# Side-chain swaps in a minibinder against YncA

The target is the L-amino acid N-acyltransferase YncA from Hyphomicrobiales.

Target sequence: MTALAVDFRFARASDAADLADVYAEAWREAYSGIIPSVTLQRMIAGRGAPWWRQAMKHRNVVVVEASGKVVGYATFSAARTAVQVPTAEIHELYLHPLYQGIGIGGRFFAALLKTLGARGFRRTVLRALADNDRARDFYTRRGGAVFARSDDPLGPVRLPCLWFQFPL

Starting binder: MNKYFVSIIKYLREEFEYLVQLAEYDDLASIKFWLEQALKRVKDEKERKFLEDIKKPVEEYLETGLEEAKKDFQKMMERVKNYDLS

All structures and binding outcomes here come from computation, not experiment.

## Y25W

Y25W is predicted to render the binder more potent. In binder helix 2, Tyr25 lies against the target's Met43 and Leu154. Tryptophan keeps these partners, reaches Leu159 and hydrogen-bonds to the Pro153 backbone, so its larger ring probably fills this hydrophobic patch better. This candidate becomes the parent for subsequent swaps.

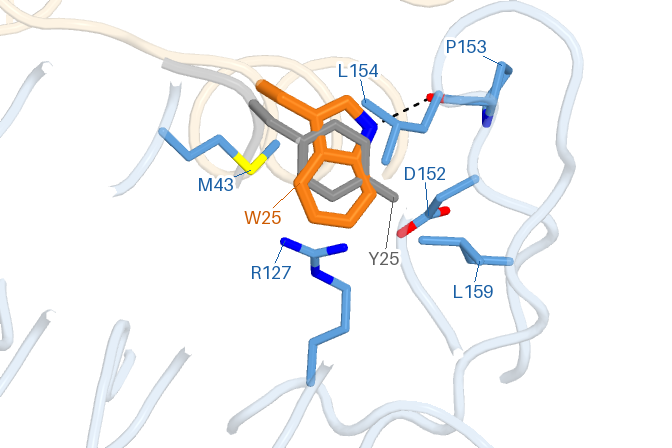
Y25W, with the old side chain gray, the new one orange, and target residues including Met43, Pro153, Leu154 and Leu159 blue. These views use one predicted model apiece and draw its polar contacts as dashes; the description keeps to bonds found in a majority of the models.

## K3F/Y11N/S30E

Carrying K3F/Y11N/S30E, the binder is expected to be far weaker than the parent, which is kept. Positions 3 and 11 in helix 1 lose the target's Val83 and Thr81, respectively, and position 30 in helix 2 loses its hydrogen bond to target Glu89. Glutamate may be repelled by that acid, but no swap can be blamed individually.

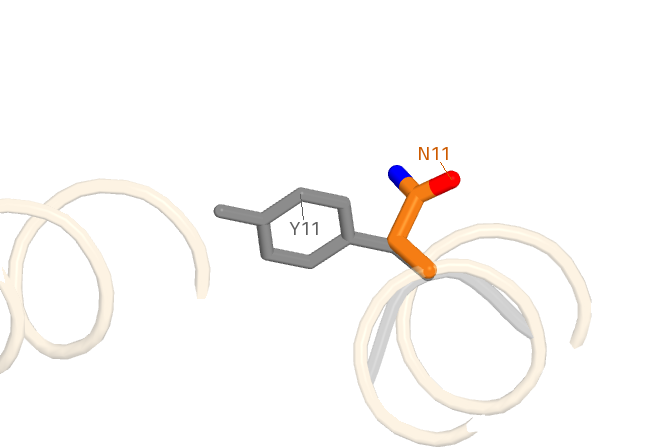
Y11N, with the old binder laid onto the new pose and no target residue close enough to draw.

## Y18T/F33W

The Y18T/F33W candidate performs far worse than the parent in the prediction and is dropped. In helix 1, threonine trades the tyrosine's packing against target His58 for a backbone hydrogen bond, and binder Glu15 loses its salt bridge to target Arg59. In helix 2, Trp33 meets the same target residues as phenylalanine: Phe147, Ala148 and Trp163. Lost ring surface at 18 or crowding at 33 could be responsible.

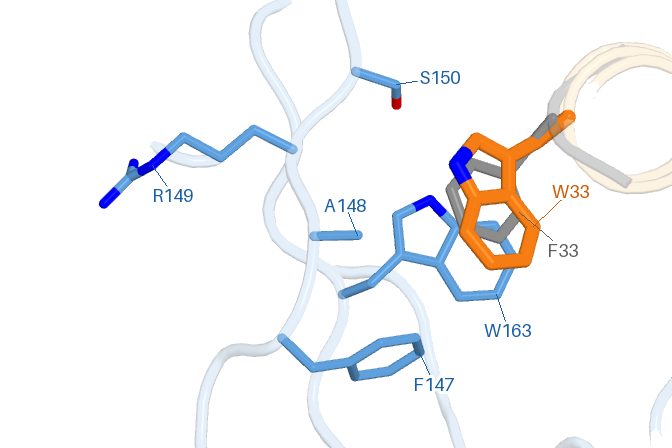
F33W beside target Phe147, Ala148 and Trp163.

## K10L/D26N

According to the prediction, K10L/D26N makes the binder better at holding the target. Position 10 in helix 1 has no stable target contact either way. In helix 2, Asp26 pairs with target Arg47 but sits near the like-charged Glu92. Asparagine gives up the salt bridge and hydrogen-bonds to Glu92. Relieved repulsion is a plausible cause, although D26N is not tested alone. Both swaps pass into the parent.

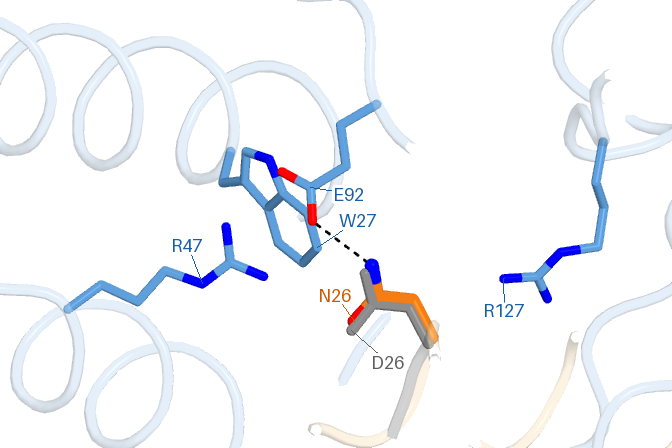
D26N among target Trp27, Arg47, Glu92 and Arg127.

## K3P/E14D/L62M

In the K3P/E14D/L62M candidate, the modelled hold on the target is essentially unchanged. In helix 1, proline loosens the contact with target Val83, while Asp14 forms a salt bridge to target Arg80, where glutamate only grazed Ala78. Met62 in helix 3 adds target Asp152 to the leucine's Pro153 contact. The parent stays.

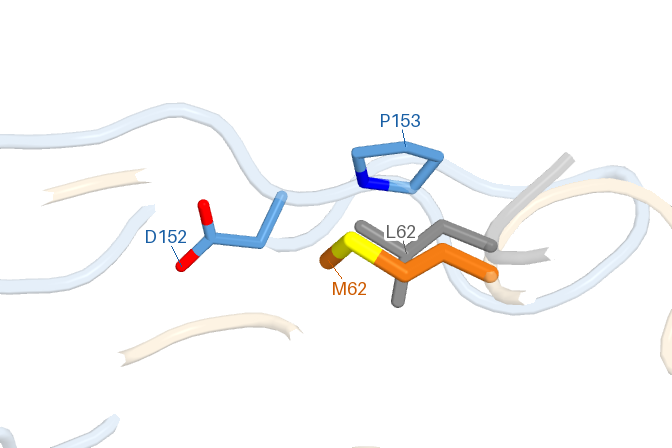
L62M beside target Asp152 and Pro153.

## E14D/L62M

E14D/L62M leaves predicted potency about where it was, and is not adopted. The new contacts with target Arg80 and Asp152 recur, while binder Asn26 loses its backbone hydrogen bond to target Arg127. The matching outcome without K3P suggests that the proline matters little.

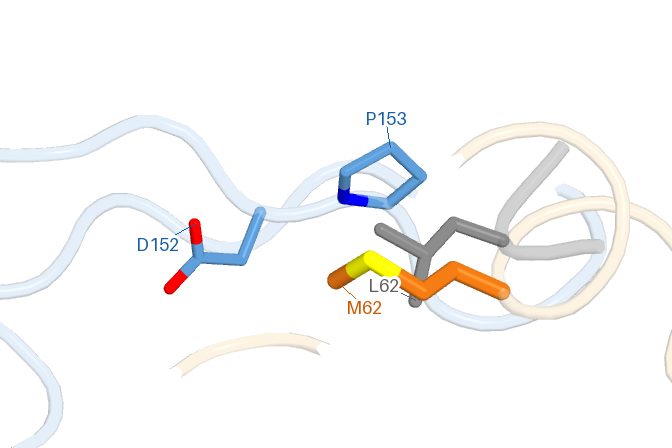
L62M with target Asp152 and Pro153.

## K56E

With K56E, the binder is expected to be no different from the parent, which remains. Neither residue at this helix 3 position engages the target steadily, which probably explains why reversing the charge is tolerated.

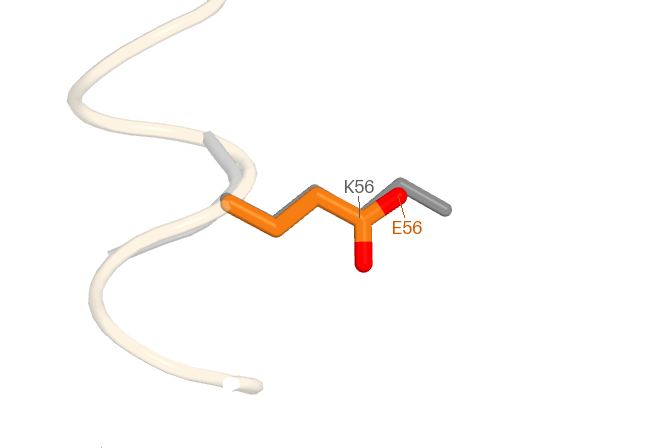
K56E, with no target residue near enough to draw.

## Y18W/A29Q

Against the target, Y18W/A29Q is computed to perform worse than the parent and is discarded. Trp18 adds target Trp51 and Ala55 to the tyrosine's His58 and Arg59, while Gln29 in helix 2 meets target Asp152 as alanine does. However, binder Ser7 and Trp25 lose their hydrogen bonds to the target backbone. The added bulk may shift the binder.

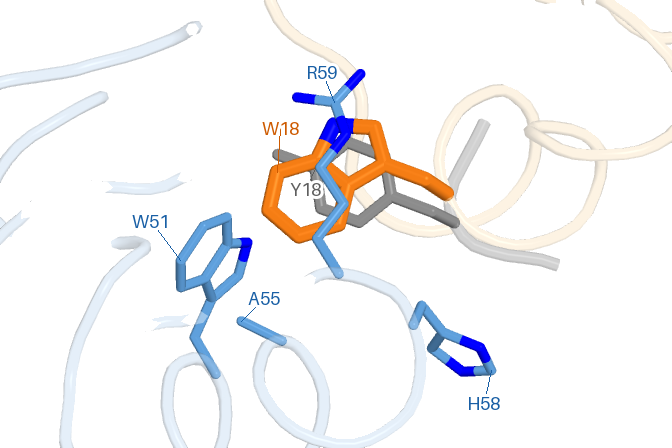
Y18W against target Trp51, Ala55, His58 and Arg59.

## Q21N/L62M

By prediction, Q21N/L62M makes the binder no better or worse at holding the target. Asparagine, shorter than the glutamine it replaces in helix 1, loses the hydrogen bond to target Gln54, and Met62 again reaches target Asp152. Either both changes are minor or they cancel. The parent is retained.

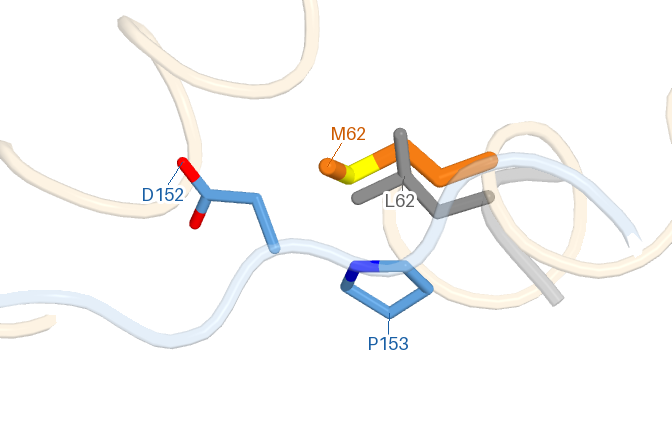
L62M next to target Asp152 and Pro153.

## S7A

In the S7A candidate, the predicted hold is about the same, so the parent stands. Ser7 in helix 1 hydrogen-bonds to the backbone of target Arg80, whereas alanine only brushes that loop. The bond appears dispensable.

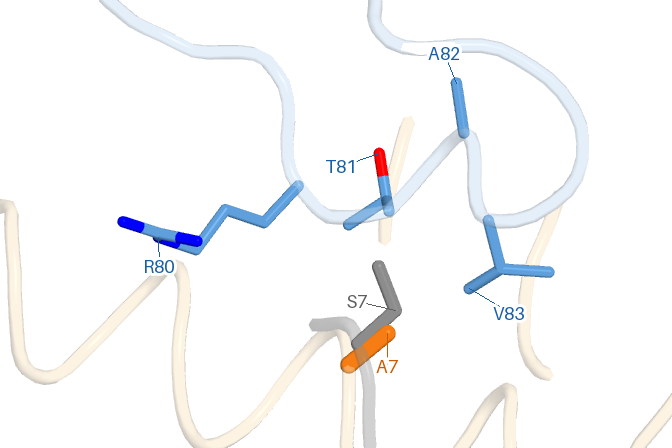
S7A near target Arg80, Thr81 and Val83.

## E63T

E63T renders the binder neither more nor less potent in the model and is not kept. Glutamate and threonine both rest against target Pro153 from helix 3, a contact that seems not to need charge.

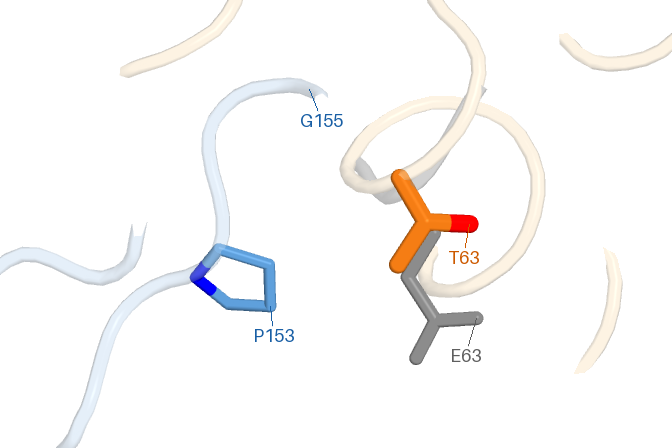
E63T beside target Pro153 and Gly155.

## E24G/E63I

Carrying E24G/E63I, the binder is expected to match the parent, which is kept. Glycine in the loop after helix 1 removes the salt bridge to target Arg47, and Ile63 preserves the Pro153 contact. Binder Asn26 also trades its hydrogen bond to target Glu92 for one to Arg127. These losses are apparently small or compensated.

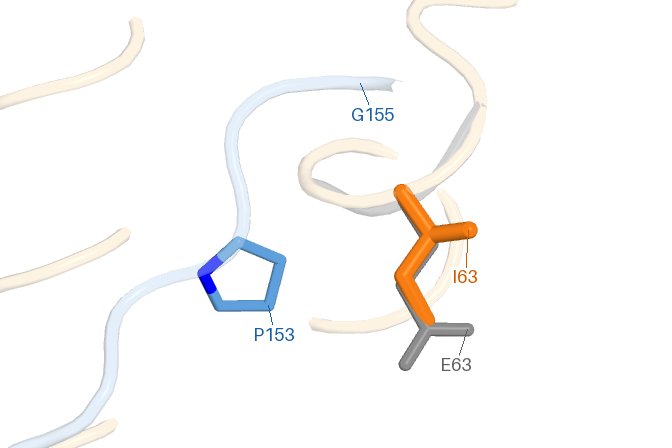
E63I beside target Pro153 and Gly155.

## E14D/E15Q/R79K

The E14D/E15Q/R79K candidate is predicted to outperform the parent, and replaces it. Asp14 again pairs with target Arg80, and neighbouring Gln15 turns a salt bridge with target Arg59 into a hydrogen bond. Binder position 79, in helix 4, has no lasting target contact before or after. Binder Ser7, Leu10 and Tyr11 gain contacts along the target's Ala79–Thr81 loop, suggesting that helix 1 seats more closely. E14D brought no gain in earlier combinations, and no swap can be credited alone.

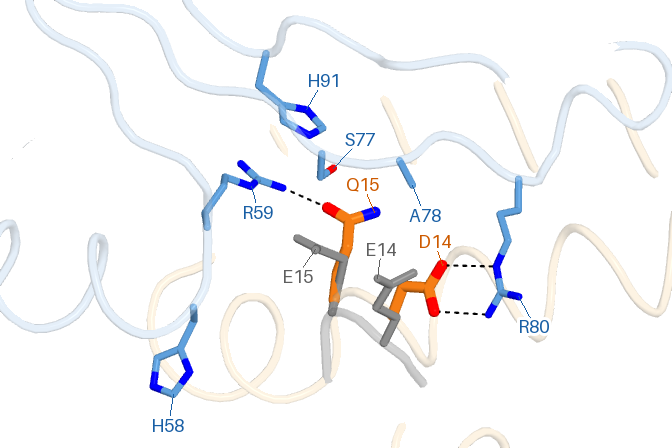
E14D and E15Q near target His58, Arg59, Ala78 and Arg80.

## S7H/Y18W/E24F

According to the prediction, S7H/Y18W/E24F makes the binder far worse at holding the target, and the parent stays. His7 keeps the backbone hydrogen bond to target Arg80. Trp18 gains target Ala55 but loses the tyrosine's hydrogen bond to Arg59. Phe24 exchanges the salt bridge to target Arg47 for packing against Trp27, Met43 and Arg47. Binder Ser30 also loses its hydrogen bond to target Arg127. Together, the larger side chains may trade polar pairing for crowding.

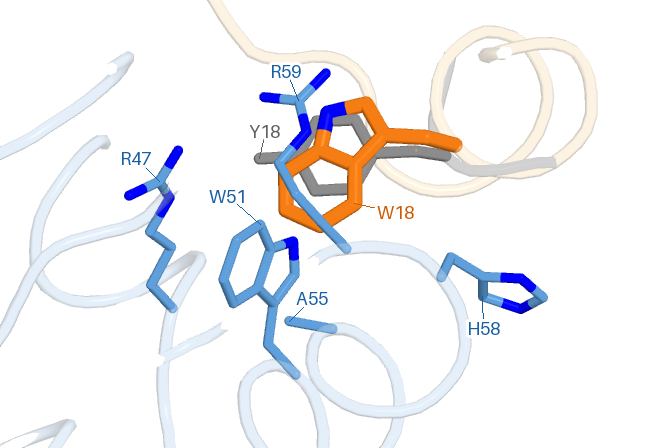
Y18W among target Arg47, Trp51, Ala55, His58 and Arg59.

## S7A/N26H

In the S7A/N26H candidate, the computed hold is unchanged, and neither swap is adopted. Ala7 again forfeits its bond to the target backbone. His26 keeps the asparagine's contacts with target Trp27, Glu92 and Arg127 and adds a hydrogen bond to Arg47. Like asparagine, it offers Glu92 a donor without a negative charge, which may explain the tie.

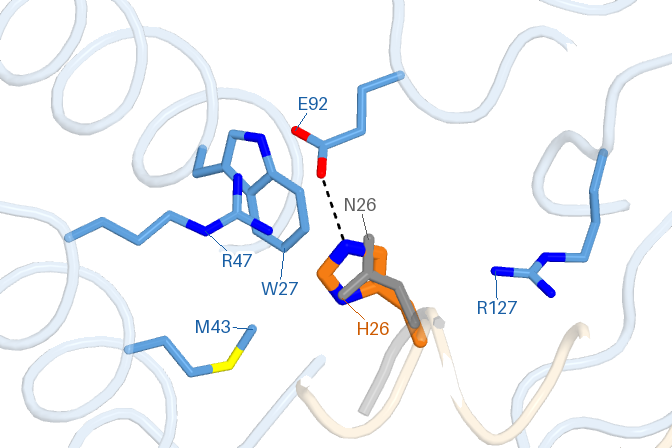
N26H among target Trp27, Arg47, Glu92 and Arg127.

## L22A

L22A leaves the binder about as potent in the prediction and is not carried forward. Leu22 in helix 1 covers target Trp51, Gln54 and Ala55, whereas alanine reaches only Trp51. Binder Tyr18 shifts its contact from Trp51 to Ala55, perhaps compensating.

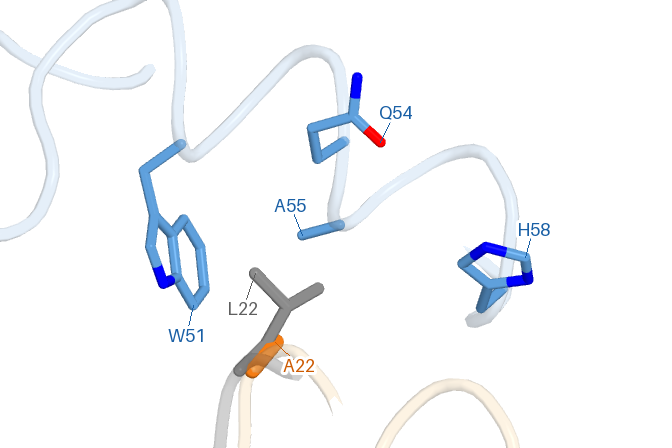
L22A facing target Trp51, Gln54, Ala55 and His58.

## The resulting design

The best design overall carries K10L/E14D/E15Q/Y25W/D26N/R79K. It is predicted to bind far better than the starting binder, with a confidently modelled interface.

Final binder: MNKYFVSIILYLRDQFEYLVQLAEWNDLASIKFWLEQALKRVKDEKERKFLEDIKKPVEEYLETGLEEAKKDFQKMMEKVKNYDLS

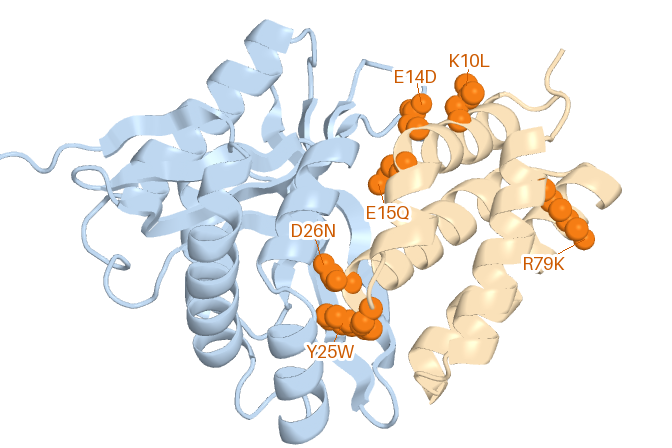
The final complex, with the target pale blue, the binder pale orange and the side chains changed from the start as orange spheres.

## What YncA wants from a binder

The predictions favor an interface built on binder helices 1 and 2. The clearest preference is tryptophan at 25, against the target's Met43, Leu154 and Leu159. Phe33 and Trp34 flank target Trp163, although position 34 is never varied. Near the target's acids, the favored designs have uncharged hydrogen-bond donors: asparagine or histidine at 26 for Glu92, and serine at 30 for Glu89.

On helix 1, the best design combines Tyr11 along the target's Ala79–Thr81 loop, Asp14 facing target Arg80, and Gln15 and Tyr18 facing target Arg59. Every candidate replacing Tyr18 is predicted to bind worse, though each carries other swaps too.

Smaller side chains are tolerated at binder positions 7, 22 and 24, and positions 56, 62 and 63 appear permissive. The predictions argue against placing acids beside target Glu89 or Glu92, and against enlarging several interface residues at once, since extra contacts alone do not ensure a better modelled binder.